Tuning an antibody Fv against the PX domain of Rho GTPase-activating protein 33

The target was the PX domain of human Rho GTPase-activating protein 33. The site covered a largely hydrophobic helical face, the proline-rich loop before it, and a stretch near the N-terminus.

Target sequence: FGHIQLLLSPDREGPSLSGENELVFGVQVTCQGRSWPVLRSYDDFRSLDAHLHRCIFDRRFSCLPELPPPPEGARAAQMLVPLLLQYLETLSGLVDSNLNCGPVLTWMEL

Starting Fv: VH: EVQLVQSGAEVKKPGASVKVSCKASGYTFTDYIMHWVRQAPGQGLEWIGGIVPYFGYPFYRRKFQGRVTMTADTSTSTVYMELSSLRSEDTAVYYCARVLNDTSYSLGYWGQGTLVTVSS VL: DVQVTQSPSSLSASVGDRVTITCRSSQSLRDFFGKDALSWYLHKPGKAPQLLIYEASTRASGVPDRFSGSGSGTDFTLTISSLQPEDFATYYCQQGLLGPPTFGQGTKVEIK

The two are predicted to dock like this:
Amino acid sequence: FGHIQLLLSPDREGPSLSGENELVFGVQVTCQGRSWPVLRSYDDFRSLDAHLHRCIFDRRFSCLPELPPPPEGARAAQMLVPLLLQYLETLSGLVDSNLNCGPVLTWMEL
Amino acid sequence: EVQLVQSGAEVKKPGASVKVSCKASGYTFTDYIMHWVRQAPGQGLEWIGGIVPYFGYPFYRRKFQGRVTMTADTSTSTVYMELSSLRSEDTAVYYCARVLNDTSYSLGYWGQGTLVTVSS
Amino acid sequence: DVQVTQSPSSLSASVGDRVTITCRSSQSLRDFFGKDALSWYLHKPGKAPQLLIYEASTRASGVPDRFSGSGSGTDFTLTISSLQPEDFATYYCQQGLLGPPTFGQGTKVEIK
Repeated sequence: FGHIQLLLSPDREGPSLSGENELVFGVQVTCQGRSWPVLRSYDDFRSLDAHLHRCIFDRRFSCLPELPPPPEGARAAQMLVPLLLQYLETLSGLVDSNLNCGPVLTWMEL
Repeated sequence: EVQLVQSGAEVKKPGASVKVSCKASGYTFTDYIMHWVRQAPGQGLEWIGGIVPYFGYPFYRRKFQGRVTMTADTSTSTVYMELSSLRSEDTAVYYCARVLNDTSYSLGYWGQGTLVTVSS
Repeated sequence: DVQVTQSPSSLSASVGDRVTITCRSSQSLRDFFGKDALSWYLHKPGKAPQLLIYEASTRASGVPDRFSGSGSGTDFTLTISSLQPEDFATYYCQQGLLGPPTFGQGTKVEIK
């Protein structure tokens, strides 16, 4: 994997594709000289995290930060950006180490 | 009105630590990220790191990782930045800055600055 | 980290001059919603930095109309249409879209 970038939503909250008001983030994925965006809600991050730590990794081994329940209010997206950037950096390192990361590859649309 | 009031100037010797405070008022303290930015004499602005007070979650520029600690006290609406193993190049004015309401990309509110002098 | 580079590093100008400062980002600062995450600050010695422009072109509250921002993606411009005595200062661009915030090296605007 190459560099993973997190693009902050300037509206911070808005209806999801399912119609629920939830946090929406852009993730710029770069791999082998190709780059593409994926849109992922905070729930998408939490679902990935749960999948990884249920099936593949112990939390202490992955070193991925725990993803808390989202804060309420208009500023929720801003509060999560630093945490999700650290999460993505750590996640990119796990993939680069050639560990079994099938769920991550699917989540990034590879 | 949003106000950020920082602690007073500090003089330190190399190898010591300094802890600068930034007391916030005029808004809901836990709703906004607080950043720290410094300017050394004759230099530009340099981001050090920040903290998410809601989670108590600090994040640091790699250059400062291992030397800086940022904390938040929600009962007093105060953030702290502690820089250890001080060197002469750490002499600077240190600012706390809060993000602007309508964008997370911009630092809309700034403290008055705290001069930290590291003298041999 | 995303680098932002200003040009020029310094300039000399007279009151009433039109001043243009450029900022170039190593990567696009356009977010998913089409907004550019580029800010401009004014900084005078002994004072805190002051936000002038955010989202590339939006003036912050209380900023005079003579300050304007333009550009998109990777190339951005701050323009002072008629320089005033209080505008002699150092100007910084700043990106906040991609990872940690980063500042340009600054442009010092000096009296001629």

Every binding verdict here is a prediction drawn from a modeled interface, so neither structures nor outcomes were measured. Numbering is sequential along each chain. Binder residues carry VH or VL, and unlabeled residues are the target's.

Initially, CDR-H2 lay across Pro68, Pro71, Met79, Leu80, Pro82 and Leu83. CDR-H1 and CDR-H3 met Arg75 and Gln78, while VL reached the N-terminal stretch.

The VH D102E variant was predicted to bind about as well as the starting design, which remained the running best. In CDR-H3, aspartate had only grazed Arg75, whereas the longer glutamate formed a salt bridge with it and a backbone hydrogen bond to Gln78. The pose shifted and VH Asn101 lost its bond to Arg75, so gains and losses may have canceled.

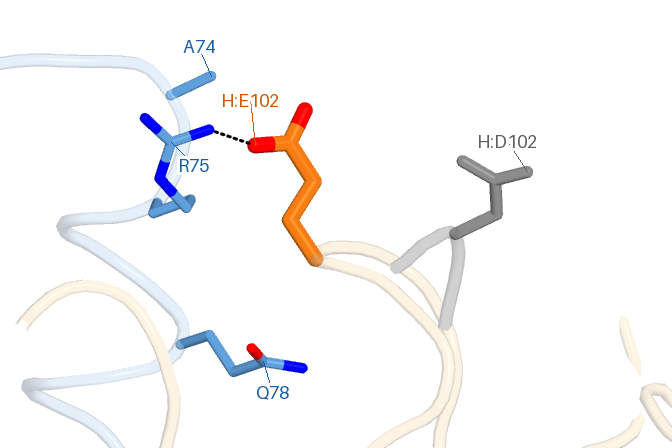
VH D102E near Ala74, Arg75 and Gln78, with the old binder overlaid on the new pose (old side chain gray, new orange, target residues blue). Throughout, dashed lines are the polar contacts of just the one model drawn; the text goes by what most predictions agree on, which may be fewer bonds.

Following VH Y54E, the binder was expected to bind far less tightly. This CDR-H2 tyrosine had rested on Pro71 and Met79, nonpolar partners with little to offer a carboxylate. The variant could not be placed reliably, however, so no new contacts explained the drop.

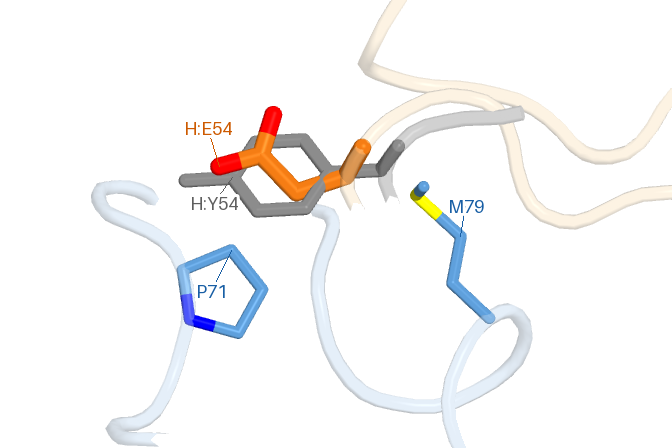
VH Y54E shown with Pro71 and Met79.

VL P100L was flagged for a predicted affinity gain and became the running best. The CDR-L3 proline had made no consistent contact, while leucine reached Leu85, plausibly burying more hydrophobic surface. The pose also moved, giving VH Asp31 a salt bridge to Arg75 and switching the backbone bond of VH Asn101 from Arg75 to Gln78.

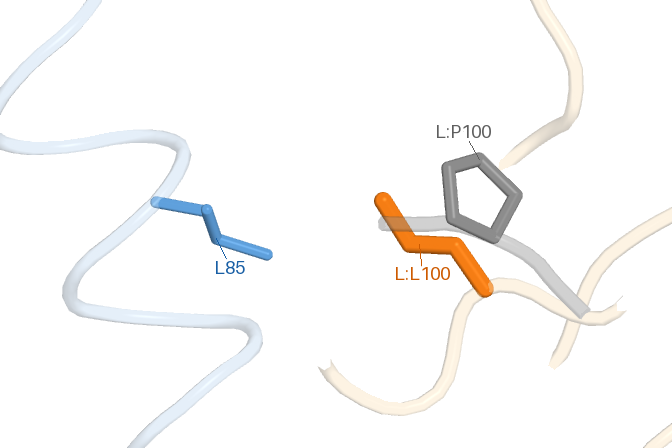
VL P100L beside Leu85, with the old binder overlaid on the new pose.

The modeled complex suggested that VH N101D probably loosened binding. The CDR-H3 asparagine had bonded to Gln78 through its backbone, but aspartate only brushed Arg75 and Gln78. Neighboring VH Asp102 also lost its packing against Ala74 and Arg75, so adjacent negative charges may have unsettled the loop.

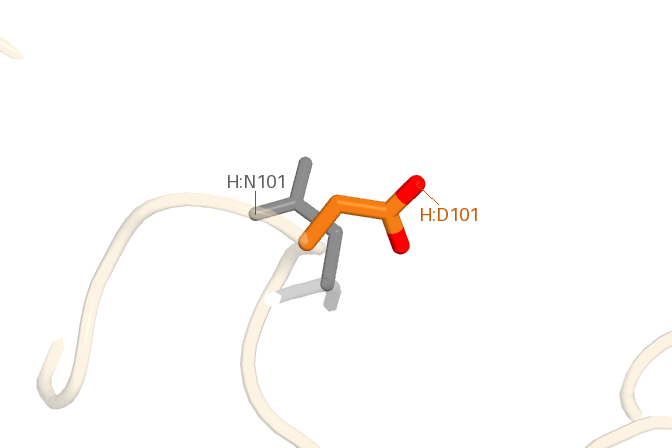
VH N101D, with no target residue near enough to draw.

The VL F32S variant was predicted to bind about as well as the running best. In CDR-L1, phenylalanine had touched Leu8, Arg12 and Val81. Serine kept the Arg12 contact and a backbone hydrogen bond with Pro10, and added another with Gly14, suggesting that the ring was dispensable.

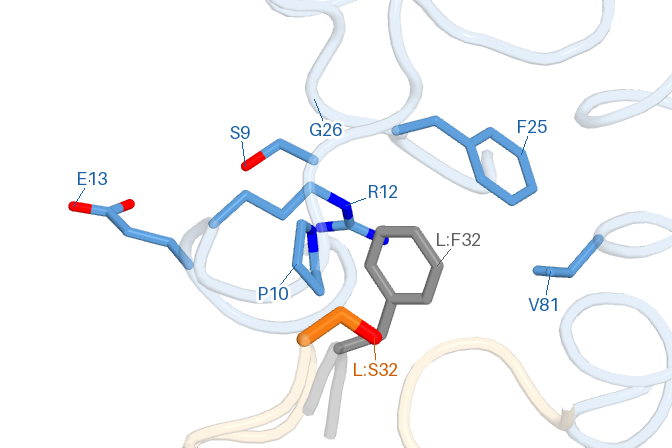
VL F32S amid target residues including Pro10, Arg12 and Val81.

Following VH Y57M, the binder was expected to bind slightly more tightly, and the substitution was carried forward. Methionine kept this CDR-H2 position's contacts with Pro82 and Leu83 but gave up Gln86. VH Phe55 now reached Leu83 and VH Val99 reached Gln78, so the flexible side chain perhaps let the surrounding residues settle closer.

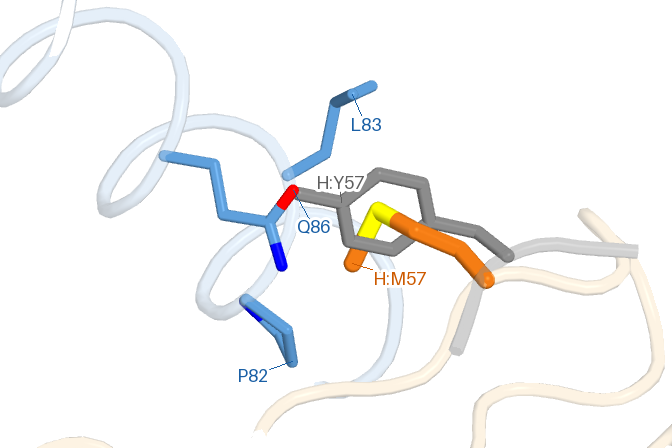
VH Y57M beside Pro82, Leu83 and Gln86.

VL L98Y was flagged for a predicted affinity loss. Both side chains lay against Leu8, Val81 and Leu85 from CDR-L3, and tyrosine added a hydrogen bond to the Leu8 backbone. However, VH Val52 and VH Met57 lost Pro82, and VH Phe55 lost Met79. The bulkier ring may have disturbed how VH sat on the helix.

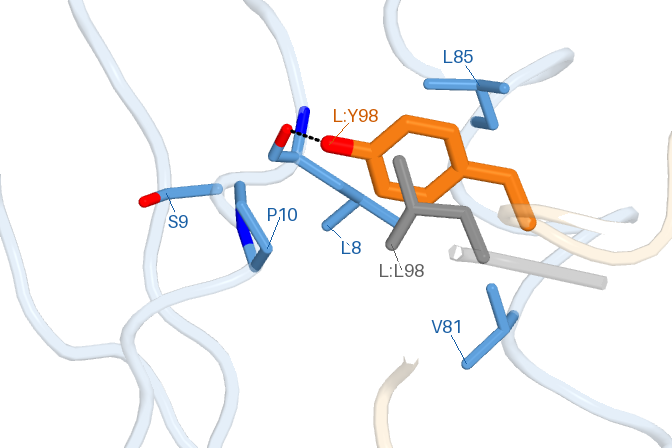
VL L98Y with Leu8, Pro10, Val81 and Leu85.

The modeled complex suggested that VL D31V left binding essentially unchanged. The CDR-L1 aspartate had skimmed Pro10 and Arg12, and valine was similarly marginal against Pro10 and Asp11. The position was probably too peripheral for its charge to matter.

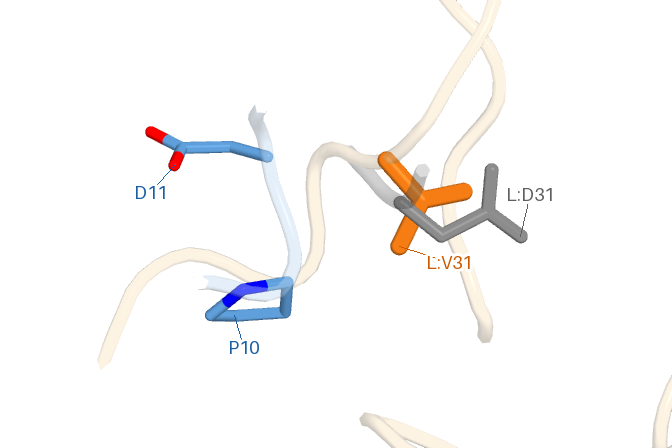
VL D31V near Pro10 and Asp11.

The VH Y105R variant was predicted to bind about as avidly as the running best. The CDR-H3 tyrosine had leaned on Gln78 and hydrogen-bonded to its backbone. Arginine instead formed a salt bridge with Glu13, apparently an even trade.

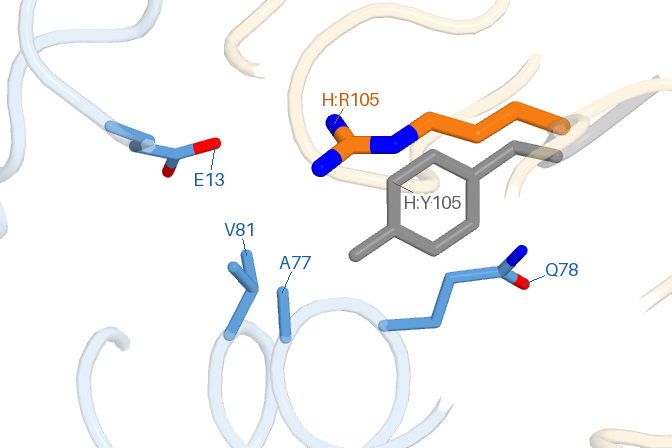
VH Y105R with Glu13, Ala77, Gln78 and Val81.

Following VH M57H, the binder was expected to bind about as tightly as the running best, so methionine stayed. Histidine retained Pro82 and Leu83 and added hydrogen bonds to Gln86 and the Pro82 backbone. Those bonds may only have repaid the cost of stripping water from polar groups, and VH Phe55 lost Leu83.

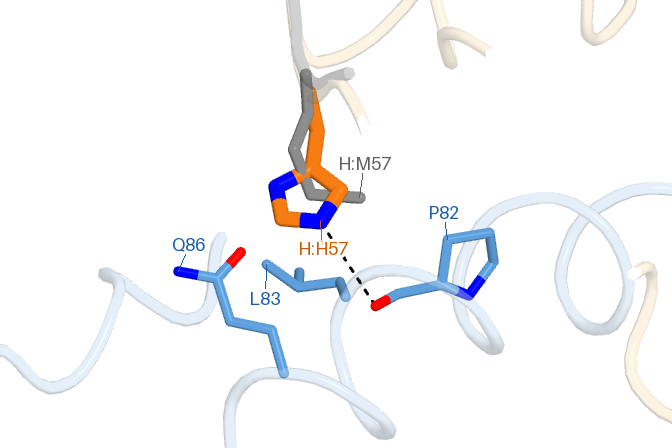
VH M57H beside Pro82, Leu83 and Gln86.

VH I33H was flagged for a computed loss of affinity. The CDR-H1 isoleucine had touched Gln78, while histidine also bonded to that residue's backbone and reached Met79 and Pro82. Elsewhere, VH Val99 lost Gln78 and VL Leu100 lost Leu85. Fitting a polar ring here may have cost more than its contacts returned.

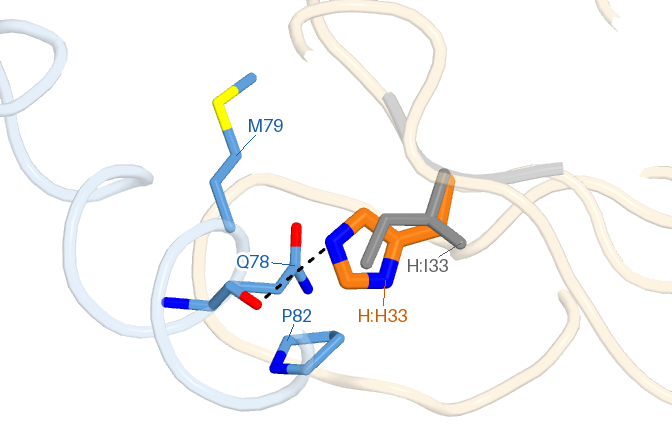
VH I33H with Gln78, Met79 and Pro82.

The modeled complex suggested that VH F55K greatly loosened binding. The CDR-H2 phenylalanine had nestled among Pro68, Pro71, Met79, Leu80 and Leu83, and lysine kept only Pro68. A charged chain was presumably a poor replacement for a ring filling the hydrophobic patch between loop and helix.

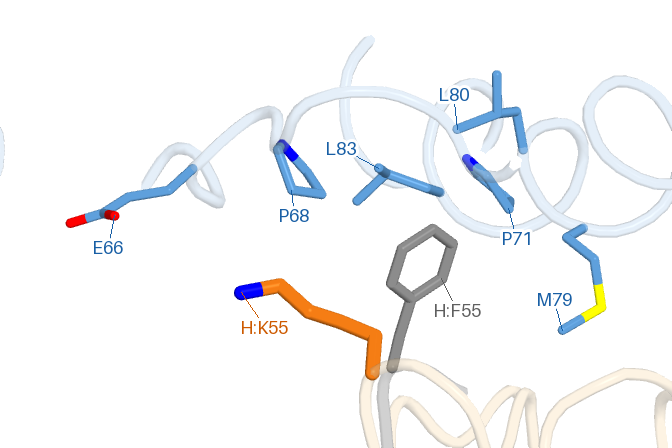
VH F55K with Glu66, Pro68, Pro71, Met79, Leu80 and Leu83.

The VL F32M variant was predicted to bind slightly more avidly and became the running best. In this background, phenylalanine had contacted Leu8, Ser9, Pro10, Phe25 and Val81, with a backbone bond to Arg12. Methionine lay against Asp11 and Val81 and paired its backbone with that of Pro10. It touched less of the target, so the contacts did not clearly explain the gain.

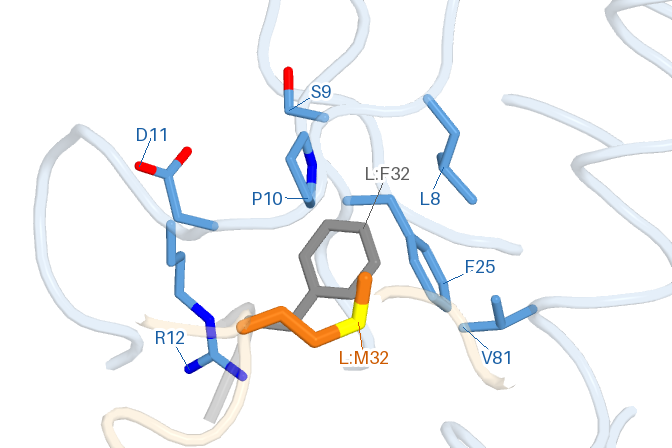
VL F32M with Leu8 through Arg12, Phe25 and Val81.

Following VL M32L, the binder was expected to bind about as tightly as before, and methionine was retained. Leucine preserved the Pro10 backbone bond and the Asp11 contact, while leaning on Pro10 in place of Val81. These similarly sized nonpolar side chains seemed interchangeable.

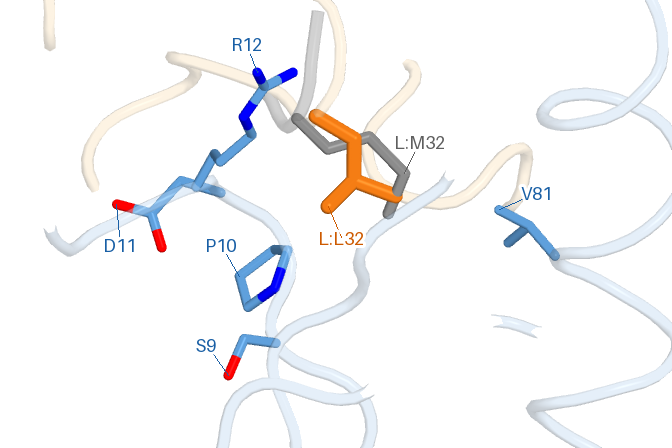
VL M32L with Ser9 through Arg12 and Val81.

VH S104Y was flagged for a predicted drop in affinity. The CDR-H3 serine's backbone hydrogen bond to Gln78 gave way to tyrosine packing against Gln78 and Val81. VH Asp31 also lost its salt bridge to Arg75, although VH Tyr32 gained a hydrogen bond there. The large ring may have displaced a better polar arrangement.

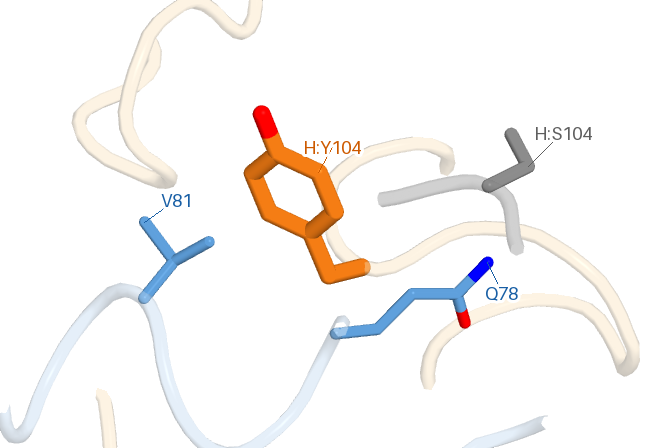
VH S104Y near Gln78 and Val81, with the old binder overlaid on the new pose.

The modeled complex suggested that VH Y54E, now made in the current running best, left binding about the same, and it was not kept. Glutamate lost tyrosine's Pro71 contact but held Met79, while VH Met57 and VH Pro58 picked up Gln86. Since the same substitution had fared far worse in the starting design, the intervening changes may have made the pose less dependent on this tyrosine.

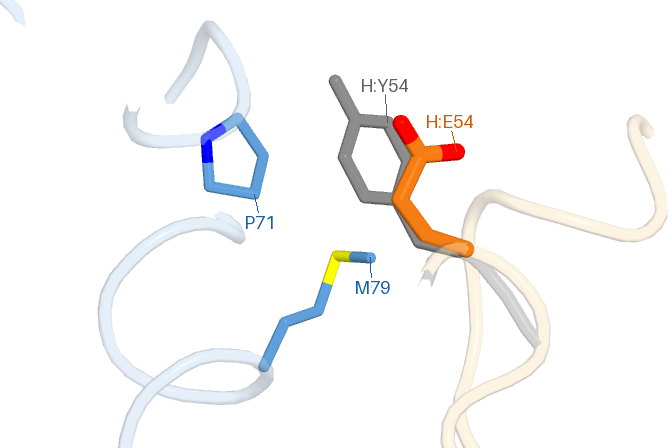
VH Y54E beside Pro71 and Met79.

The best design overall combined VH Y57M with VL F32M/P100L. It was predicted to bind far better than the start, with a confidently modeled interface.

Final Fv: VH: EVQLVQSGAEVKKPGASVKVSCKASGYTFTDYIMHWVRQAPGQGLEWIGGIVPYFGMPFYRRKFQGRVTMTADTSTSTVYMELSSLRSEDTAVYYCARVLNDTSYSLGYWGQGTLVTVSS VL: DVQVTQSPSSLSASVGDRVTITCRSSQSLRDMFGKDALSWYLHKPGKAPQLLIYEASTRASGVPDRFSGSGSGTDFTLTISSLQPEDFATYYCQQGLLGLPTFGQGTKVEIK

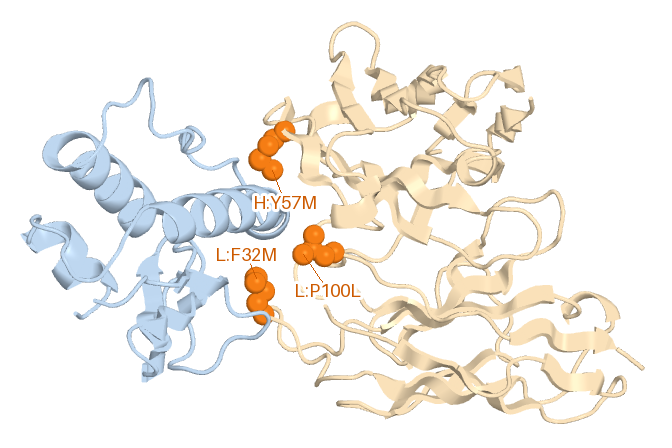
The whole final complex, with the target pale blue, the binder pale orange and side chains that differ from the start as orange spheres.

Taken together, the predictions favored hydrophobic coverage of the helical face from both chains. That meant an aromatic ring at VH Phe55 between the proline-rich loop and the helix, and aliphatic side chains at VL Leu98 and VL Leu100 around Leu85. Methionine gave small predicted gains at VH position 57 and VL position 32, where histidine and leucine, respectively, did about as well. Around Arg75 and Gln78, the favored arrangement was polar, with salt bridges from VH Asp31 and VH Asp102 and backbone bonds from neutral VH Asn101 and small VH Ser104.

The predictions argued against lysine at VH position 55, tyrosine at VL position 98 or VH position 104, histidine at VH position 33, and probably aspartate at VH position 101. Tyrosine was the safer choice at VH position 54, where tolerance of glutamate depended on the background. Extra hydrogen bonds or salt bridges did not by themselves improve predicted binding when existing contacts were lost in exchange.